# Fitting a helical minibinder to the sheet of CyaY

An open β-sheet offers a binder few places to bury a side chain. On the iron-sulfur cluster assembly protein CyaY from Pseudomonadota, the site mixes isoleucines and a tryptophan with polar side chains and exposed backbone. A binder must cover the greasy patches while giving nearby polar groups hydrogen-bond partners.

Target sequence: MNESEFNRRVDDLLVEIEEALDACGADIDYETVGGILTLTFDDDSKVIVNRQTPMRQVWVAARSGGFHFNYDTARDAWISDRDGESLFDAMGRYCSQQAGRELVLRSV

Starting 79-residue minibinder: PSEAEKEKIRAILYNLKIPLLILKDIFAKGEKQDPENAKGFLRDVREQVMKMYNDPASAFLIDEIKSLIKTASDTIKNN

All structures and binding effects described here were computed, and none was measured.

Initially, the binder's first helix ran past target Pro54, Ile36 and Ile48, while its second covered target Trp59. Each round changed the parent, meaning the best design so far, and was compared with it.

## Round 1: asparagine 15 to tryptophan

This change came out far behind in the prediction. In the first helix, Asn15 had rested against target Ile36 and Arg51 and hydrogen-bonded to the latter's backbone. The variant could not be placed reliably, suggesting that a bulky ring was a poor substitute for the small amide.

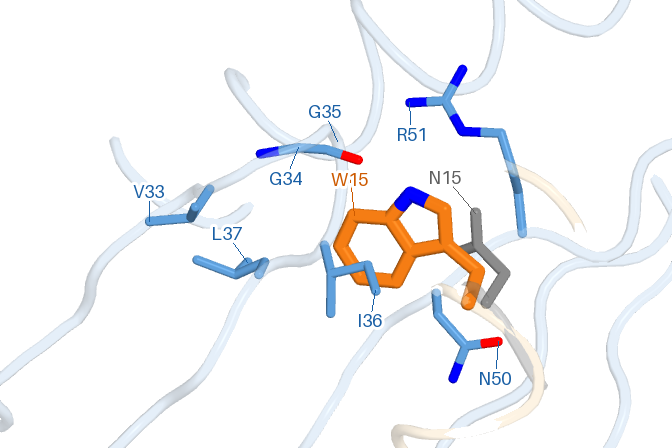
Asparagine 15 (gray) to tryptophan (orange), overlaid on the parent's pose, with target residues including Ile36 and Arg51 in blue. Each close-up shows one of several predicted models, with close polar atoms joined by dashes; the text goes by what most predictions agree on, which may be fewer bonds.

## Round 2: tyrosine 14 to alanine, glutamine 48 to isoleucine

The pair fell behind in the prediction. Binder position 14 lost target Ile36, while Ile48 in the binder's second helix kept target Met55 and added Trp59. Binder Asn15 also lost its bond to target Arg51, a cost the extra nonpolar contact may not have covered.

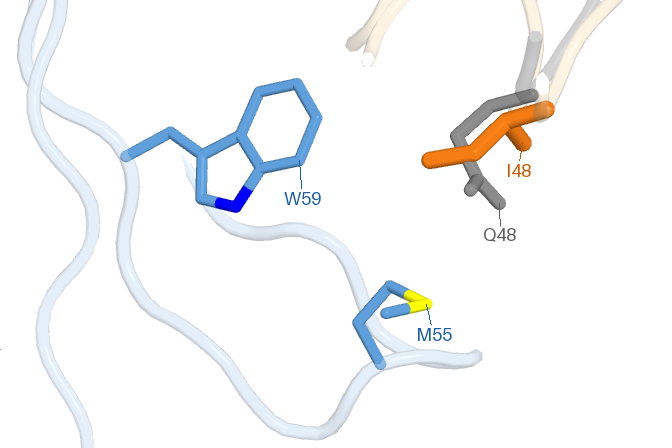
Glutamine 48 to isoleucine, beside target Met55 and Trp59.

## Round 3: isoleucine 12 to leucine, isoleucine 22 to leucine

The prediction put this variant far ahead, and it became the parent. Leu12 kept target Pro54, and Leu22 added target Ala61 to Lys46 and Ile48. Binder Leu16, Ile18 and Ile26 gained contacts too. Leucine branches farther from the backbone and suits helices, so the pair may have seated the first helix better.

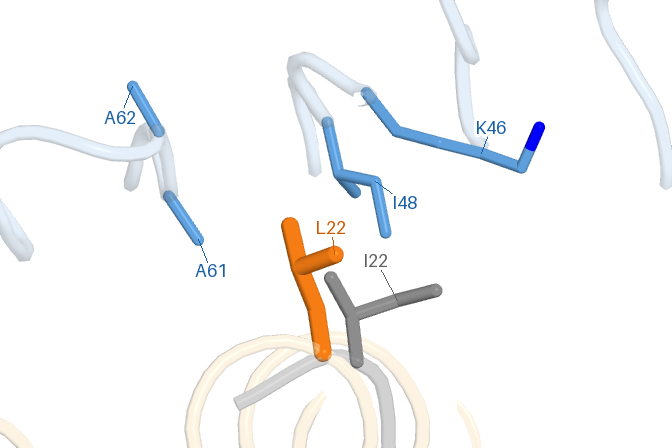
Isoleucine 22 to leucine, with target Lys46, Ile48 and Ala61.

## Round 4: asparagine 15 to tryptophan, alanine 38 to threonine

Together these came out behind in the prediction. Trp15 hydrogen-bonded to the target backbone at Gly34 instead of Arg51, while binder Pro19, Leu22 and Ile26 lost contacts, perhaps because the ring displaced the helix. Thr38, like the alanine, only grazed target Gly65.

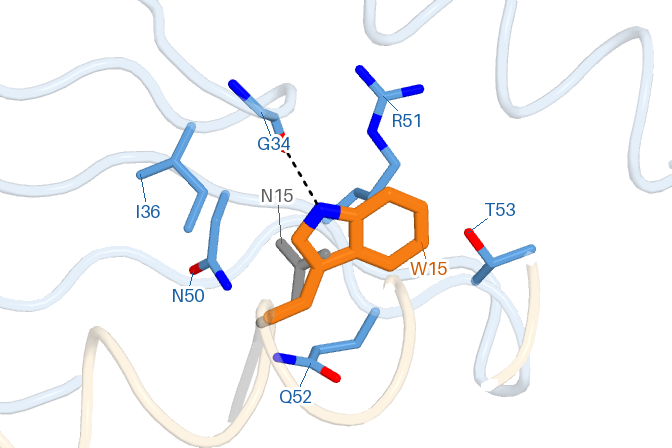
Asparagine 15 to tryptophan, near target Gly34, Ile36 and Arg51.

## Round 5: leucine 23 to glutamine, isoleucine 26 to alanine

This variant trailed the parent in the prediction. Binder position 23 traded packing against target Gly65 for a hydrogen bond to its backbone, and Ala26 fell short of target Arg63. The new bond apparently did not repay the lost packing.

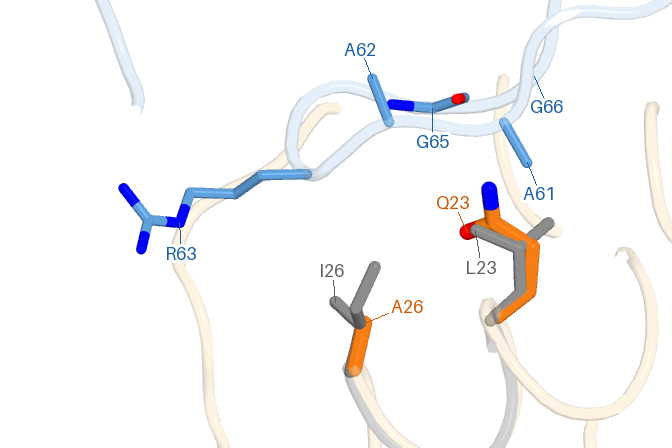
Leucine 23 to glutamine and isoleucine 26 to alanine, near target Arg63 and Gly65.

## Round 6: leucine 16 to phenylalanine, aspartate 34 to leucine

Predicted binding dropped far behind. Phe16 kept target Gln52 and Trp59, while Leu34 in the binder's loop lost a faint contact with target Ser64. The damage may have been indirect: binder Asn15 stopped packing against target Ile36 and Arg51, and binder Asn37 lost its bond to target Gly66.

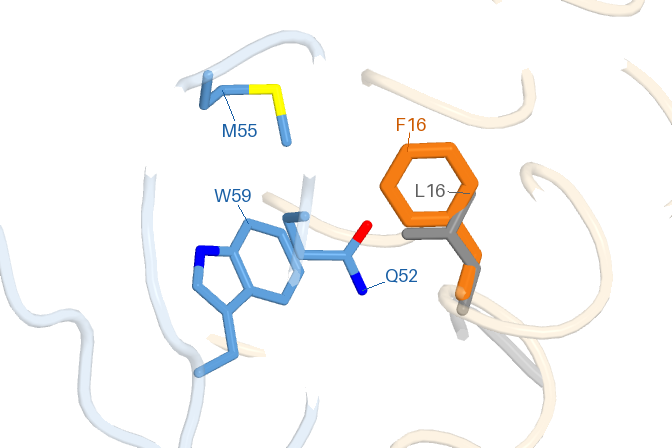
Leucine 16 to phenylalanine, with target Gln52, Met55 and Trp59.

## Round 7: phenylalanine 41 to valine

Valine left the design far behind in the prediction. From the second helix, Phe41 had spanned target Trp59, Gly66 and His68, and without it no dependable binding arrangement emerged. Valine was probably too short to cover this aromatic patch.

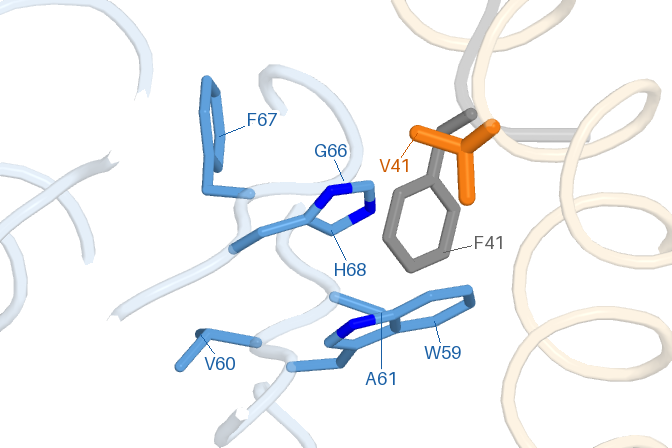
Phenylalanine 41 to valine, with target Trp59, Gly66 and His68.

## Round 8: leucine 12 to phenylalanine

The variant finished far behind in the prediction. Phe12 still met target Pro54, but binder Leu16 lost target Gln52 and Trp59, and binder Asn15 no longer packed against target Arg51. The larger ring may have propped its neighbors away from the surface.

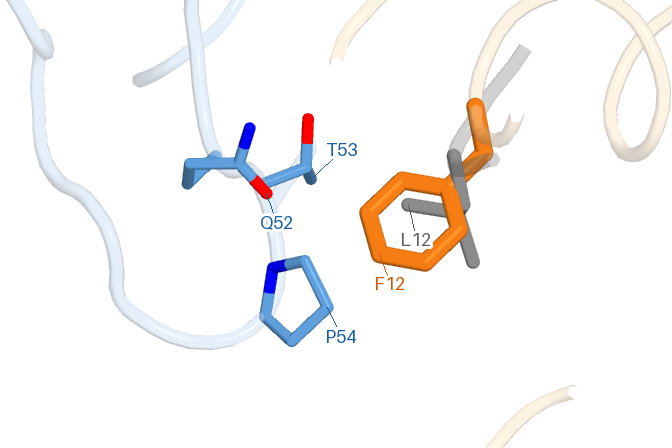
Leucine 12 to phenylalanine, beside target Gln52, Thr53 and Pro54.

## Round 9: asparagine 15 to glutamine, leucine 16 to lysine

These changes landed far behind in the prediction. Gln15, one carbon longer, lost the bond to target Arg51, suggesting that the amide's reach mattered. Lys16 hydrogen-bonded to target Gln52 but gave up leucine's packing, and the salt bridge from binder Lys8 to target Glu3 disappeared.

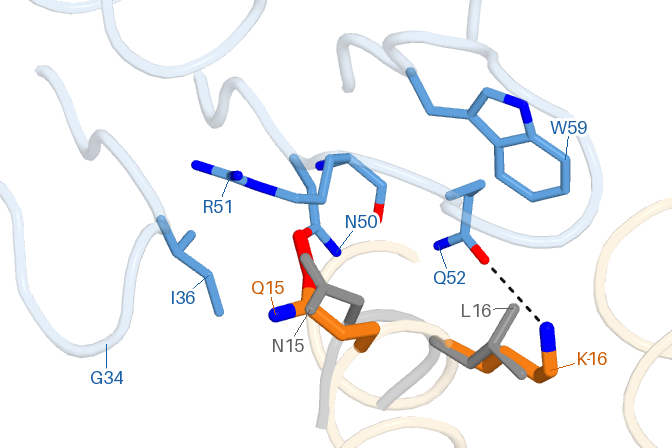
Asparagine 15 to glutamine and leucine 16 to lysine, near target Arg51, Gln52 and Trp59.

## Round 10: aspartate 44 to isoleucine, valine 45 to tryptophan

The prediction placed this pair far behind. Asp44 had hydrogen-bonded to target His68, and Val45 had leaned on target Trp59. With no reliable model of the complex, the lost bond and crowding by the new tryptophan both remained possible causes.

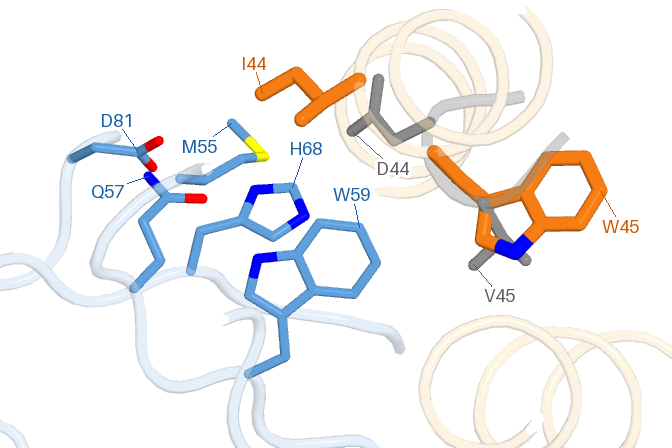
Aspartate 44 to isoleucine and valine 45 to tryptophan, near target Trp59 and His68.

## Round 11: leucine 16 to tyrosine

Tyrosine came out far behind in the prediction. It gained a hydrogen bond to target Gln52 but lost Trp59, and binder Asn15 let go of target Arg51. As with phenylalanine, a ring here seemed to disturb the neighboring asparagine.

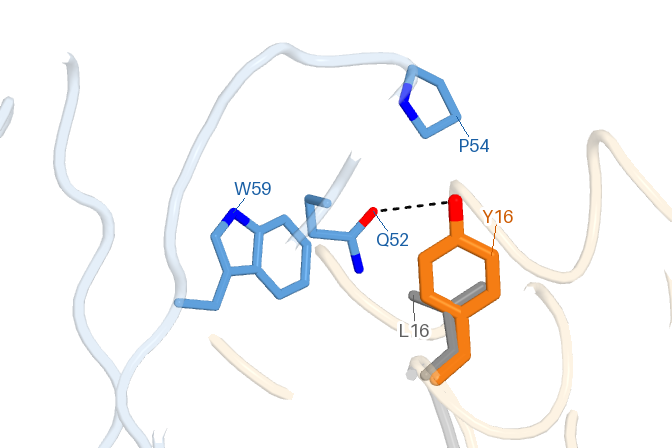
Leucine 16 to tyrosine, with target Gln52, Pro54 and Trp59.

## Round 12: tyrosine 14 to arginine, aspartate 34 to glutamate

The result was about level in the prediction, so the parent stayed. Glu34 formed a salt bridge with target Arg82, while Arg14 only brushed target Ile36. The effects may have cancelled, or both may have been small.

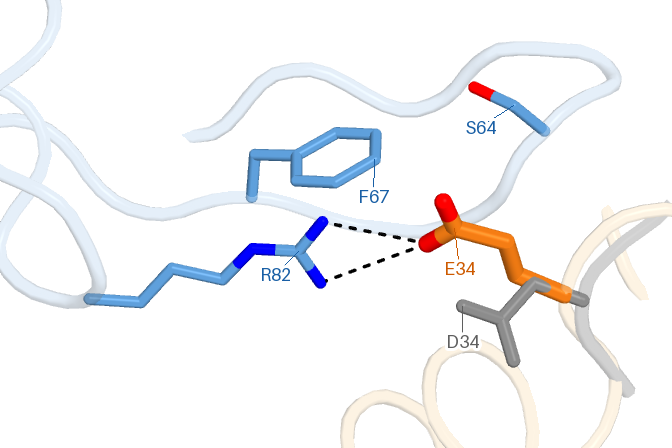
Aspartate 34 to glutamate, near target Ser64 and Arg82.

## Round 13: tyrosine 14 to alanine, valine 49 to leucine

This pair moved ahead in the prediction and was carried forward. Ala14 scarcely reached target Ile36, and binder position 49 made no lasting target contact before or after. Contacts elsewhere were both gained and lost, leaving the benefit unexplained. The tyrosine ring, also removed in round 2, was evidently dispensable here.

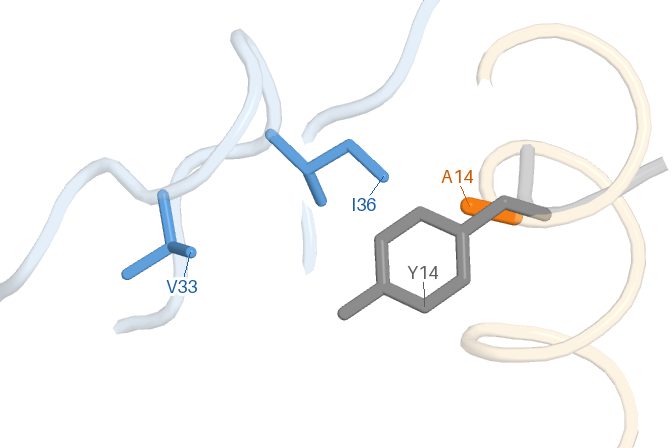
Tyrosine 14 to alanine, beside target Val33 and Ile36.

## Round 14: alanine 14 to glutamine, asparagine 37 to glutamate

In the prediction, the variant fell behind its new parent. Gln14 stayed marginal, while Glu37 exchanged a hydrogen bond to the backbone of target Gly66 for a salt bridge with Arg82. Water competes for exposed charges, which may have made this a poor trade.

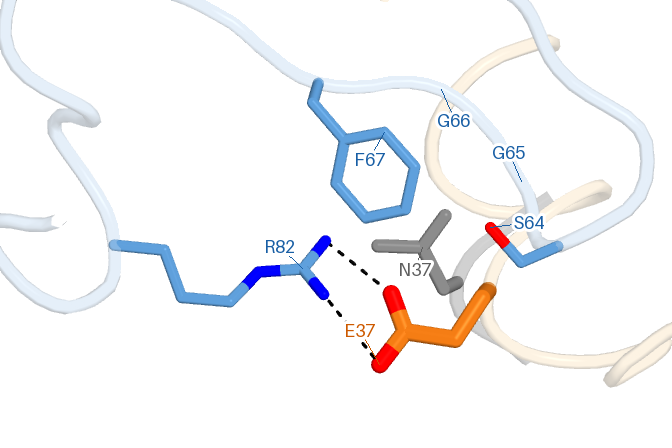
Asparagine 37 to glutamate, with target Gly66 and Arg82.

## Round 15: leucine 16 to asparagine, leucine 22 to tryptophan

Replacing both leucines set the design behind in the prediction. Asn16 swapped packing for a hydrogen bond to target Gln52, and Trp22 reached target Ser45 but left Ala61. Between them, binder Ile18 and Pro19 lost contacts, hinting at a less snug helix.

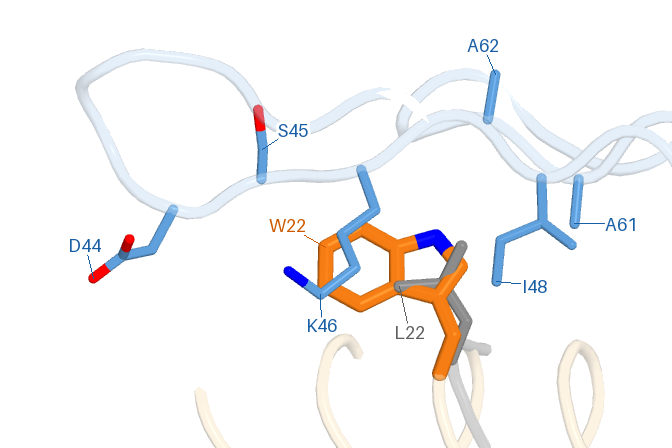
Leucine 22 to tryptophan, near target Ser45, Lys46, Ile48 and Ala61.

## Round 16: lysine 32 to alanine

Alanine came out ahead in the prediction and was kept. In the binder's loop, Lys32 had made no stable target contact, and Ala32 only skimmed target Arg63. However, binder Glu31 now lay against that arginine, and binder Gln33 bonded to it backbone to backbone. Removing a positive charge may have eased the loop's approach.

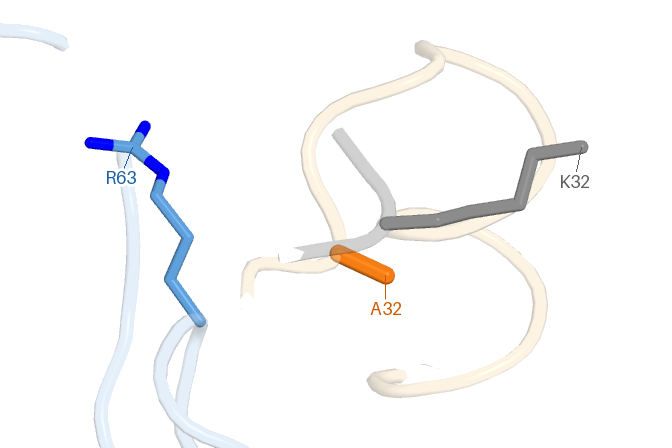
Lysine 32 to alanine, beside target Arg63.

## Round 17: lysine 8 to tyrosine, glutamine 33 to histidine

These changes roughly tied with the parent in the prediction and were not kept. Tyr8 replaced the salt bridge to target Glu3 with packing. His33 retained the backbone bond to target Arg63 and added a hydrogen bond to Gln97, possibly offsetting that loss.

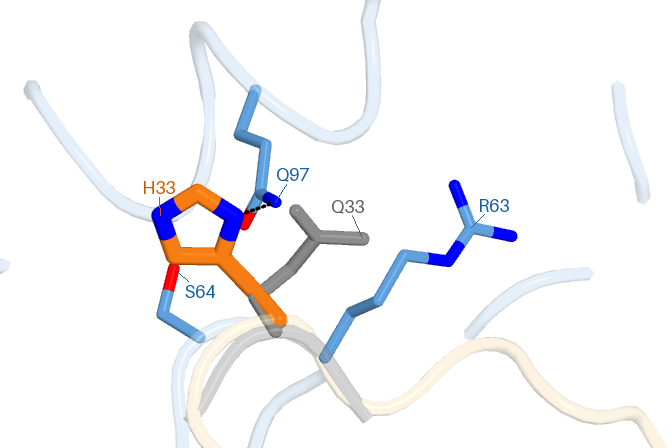
Glutamine 33 to histidine, with target Arg63 and Gln97.

## The resulting design

The round 16 variant was best overall, far ahead of the start in predicted binding. It carried isoleucines 12 and 22 to leucine, tyrosine 14 to alanine, lysine 32 to alanine and valine 49 to leucine.

Final sequence: PSEAEKEKIRALLANLKIPLLLLKDIFAKGEAQDPENAKGFLRDVREQLMKMYNDPASAFLIDEIKSLIKTASDTIKNN

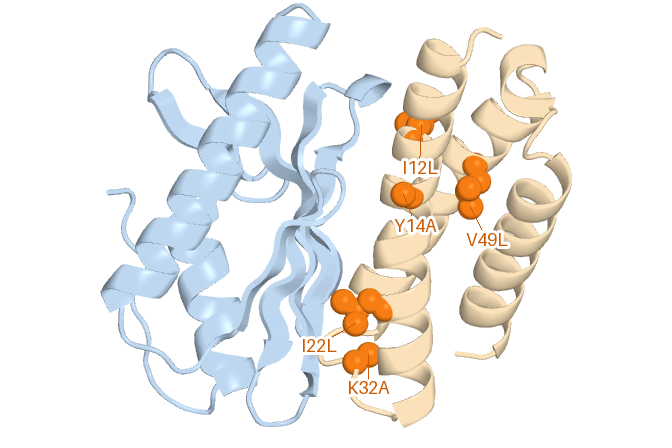
The final complex, with the target pale blue, the binder pale orange and side chains that differ from the start as orange spheres.

## What CyaY wants from a binder

Along the binder's first helix, the predictions favor medium aliphatic side chains: Leu12 on target Pro54, Ile18 on target Ile36 and Ile48, Leu22 reaching target Ala61, and leucine at 16. Among them, binder Asn15 supplies a short amide for the backbone of target Arg51.

On the second helix, they favor aromatic Phe41 and compact Val45 over target Trp59, with binder Asn37 and Asp44 hydrogen-bonding to target Gly66 and His68. Near target Arg63, the binder's loop fares better with alanine than lysine at 32.

The predictions discourage rings at binder positions 12, 15 and 16, shrinking Phe41, and trading packing or backbone bonds for new polar contacts. Preferences drawn only from paired changes, including those at 22, 37, 44 and 45, are less certain.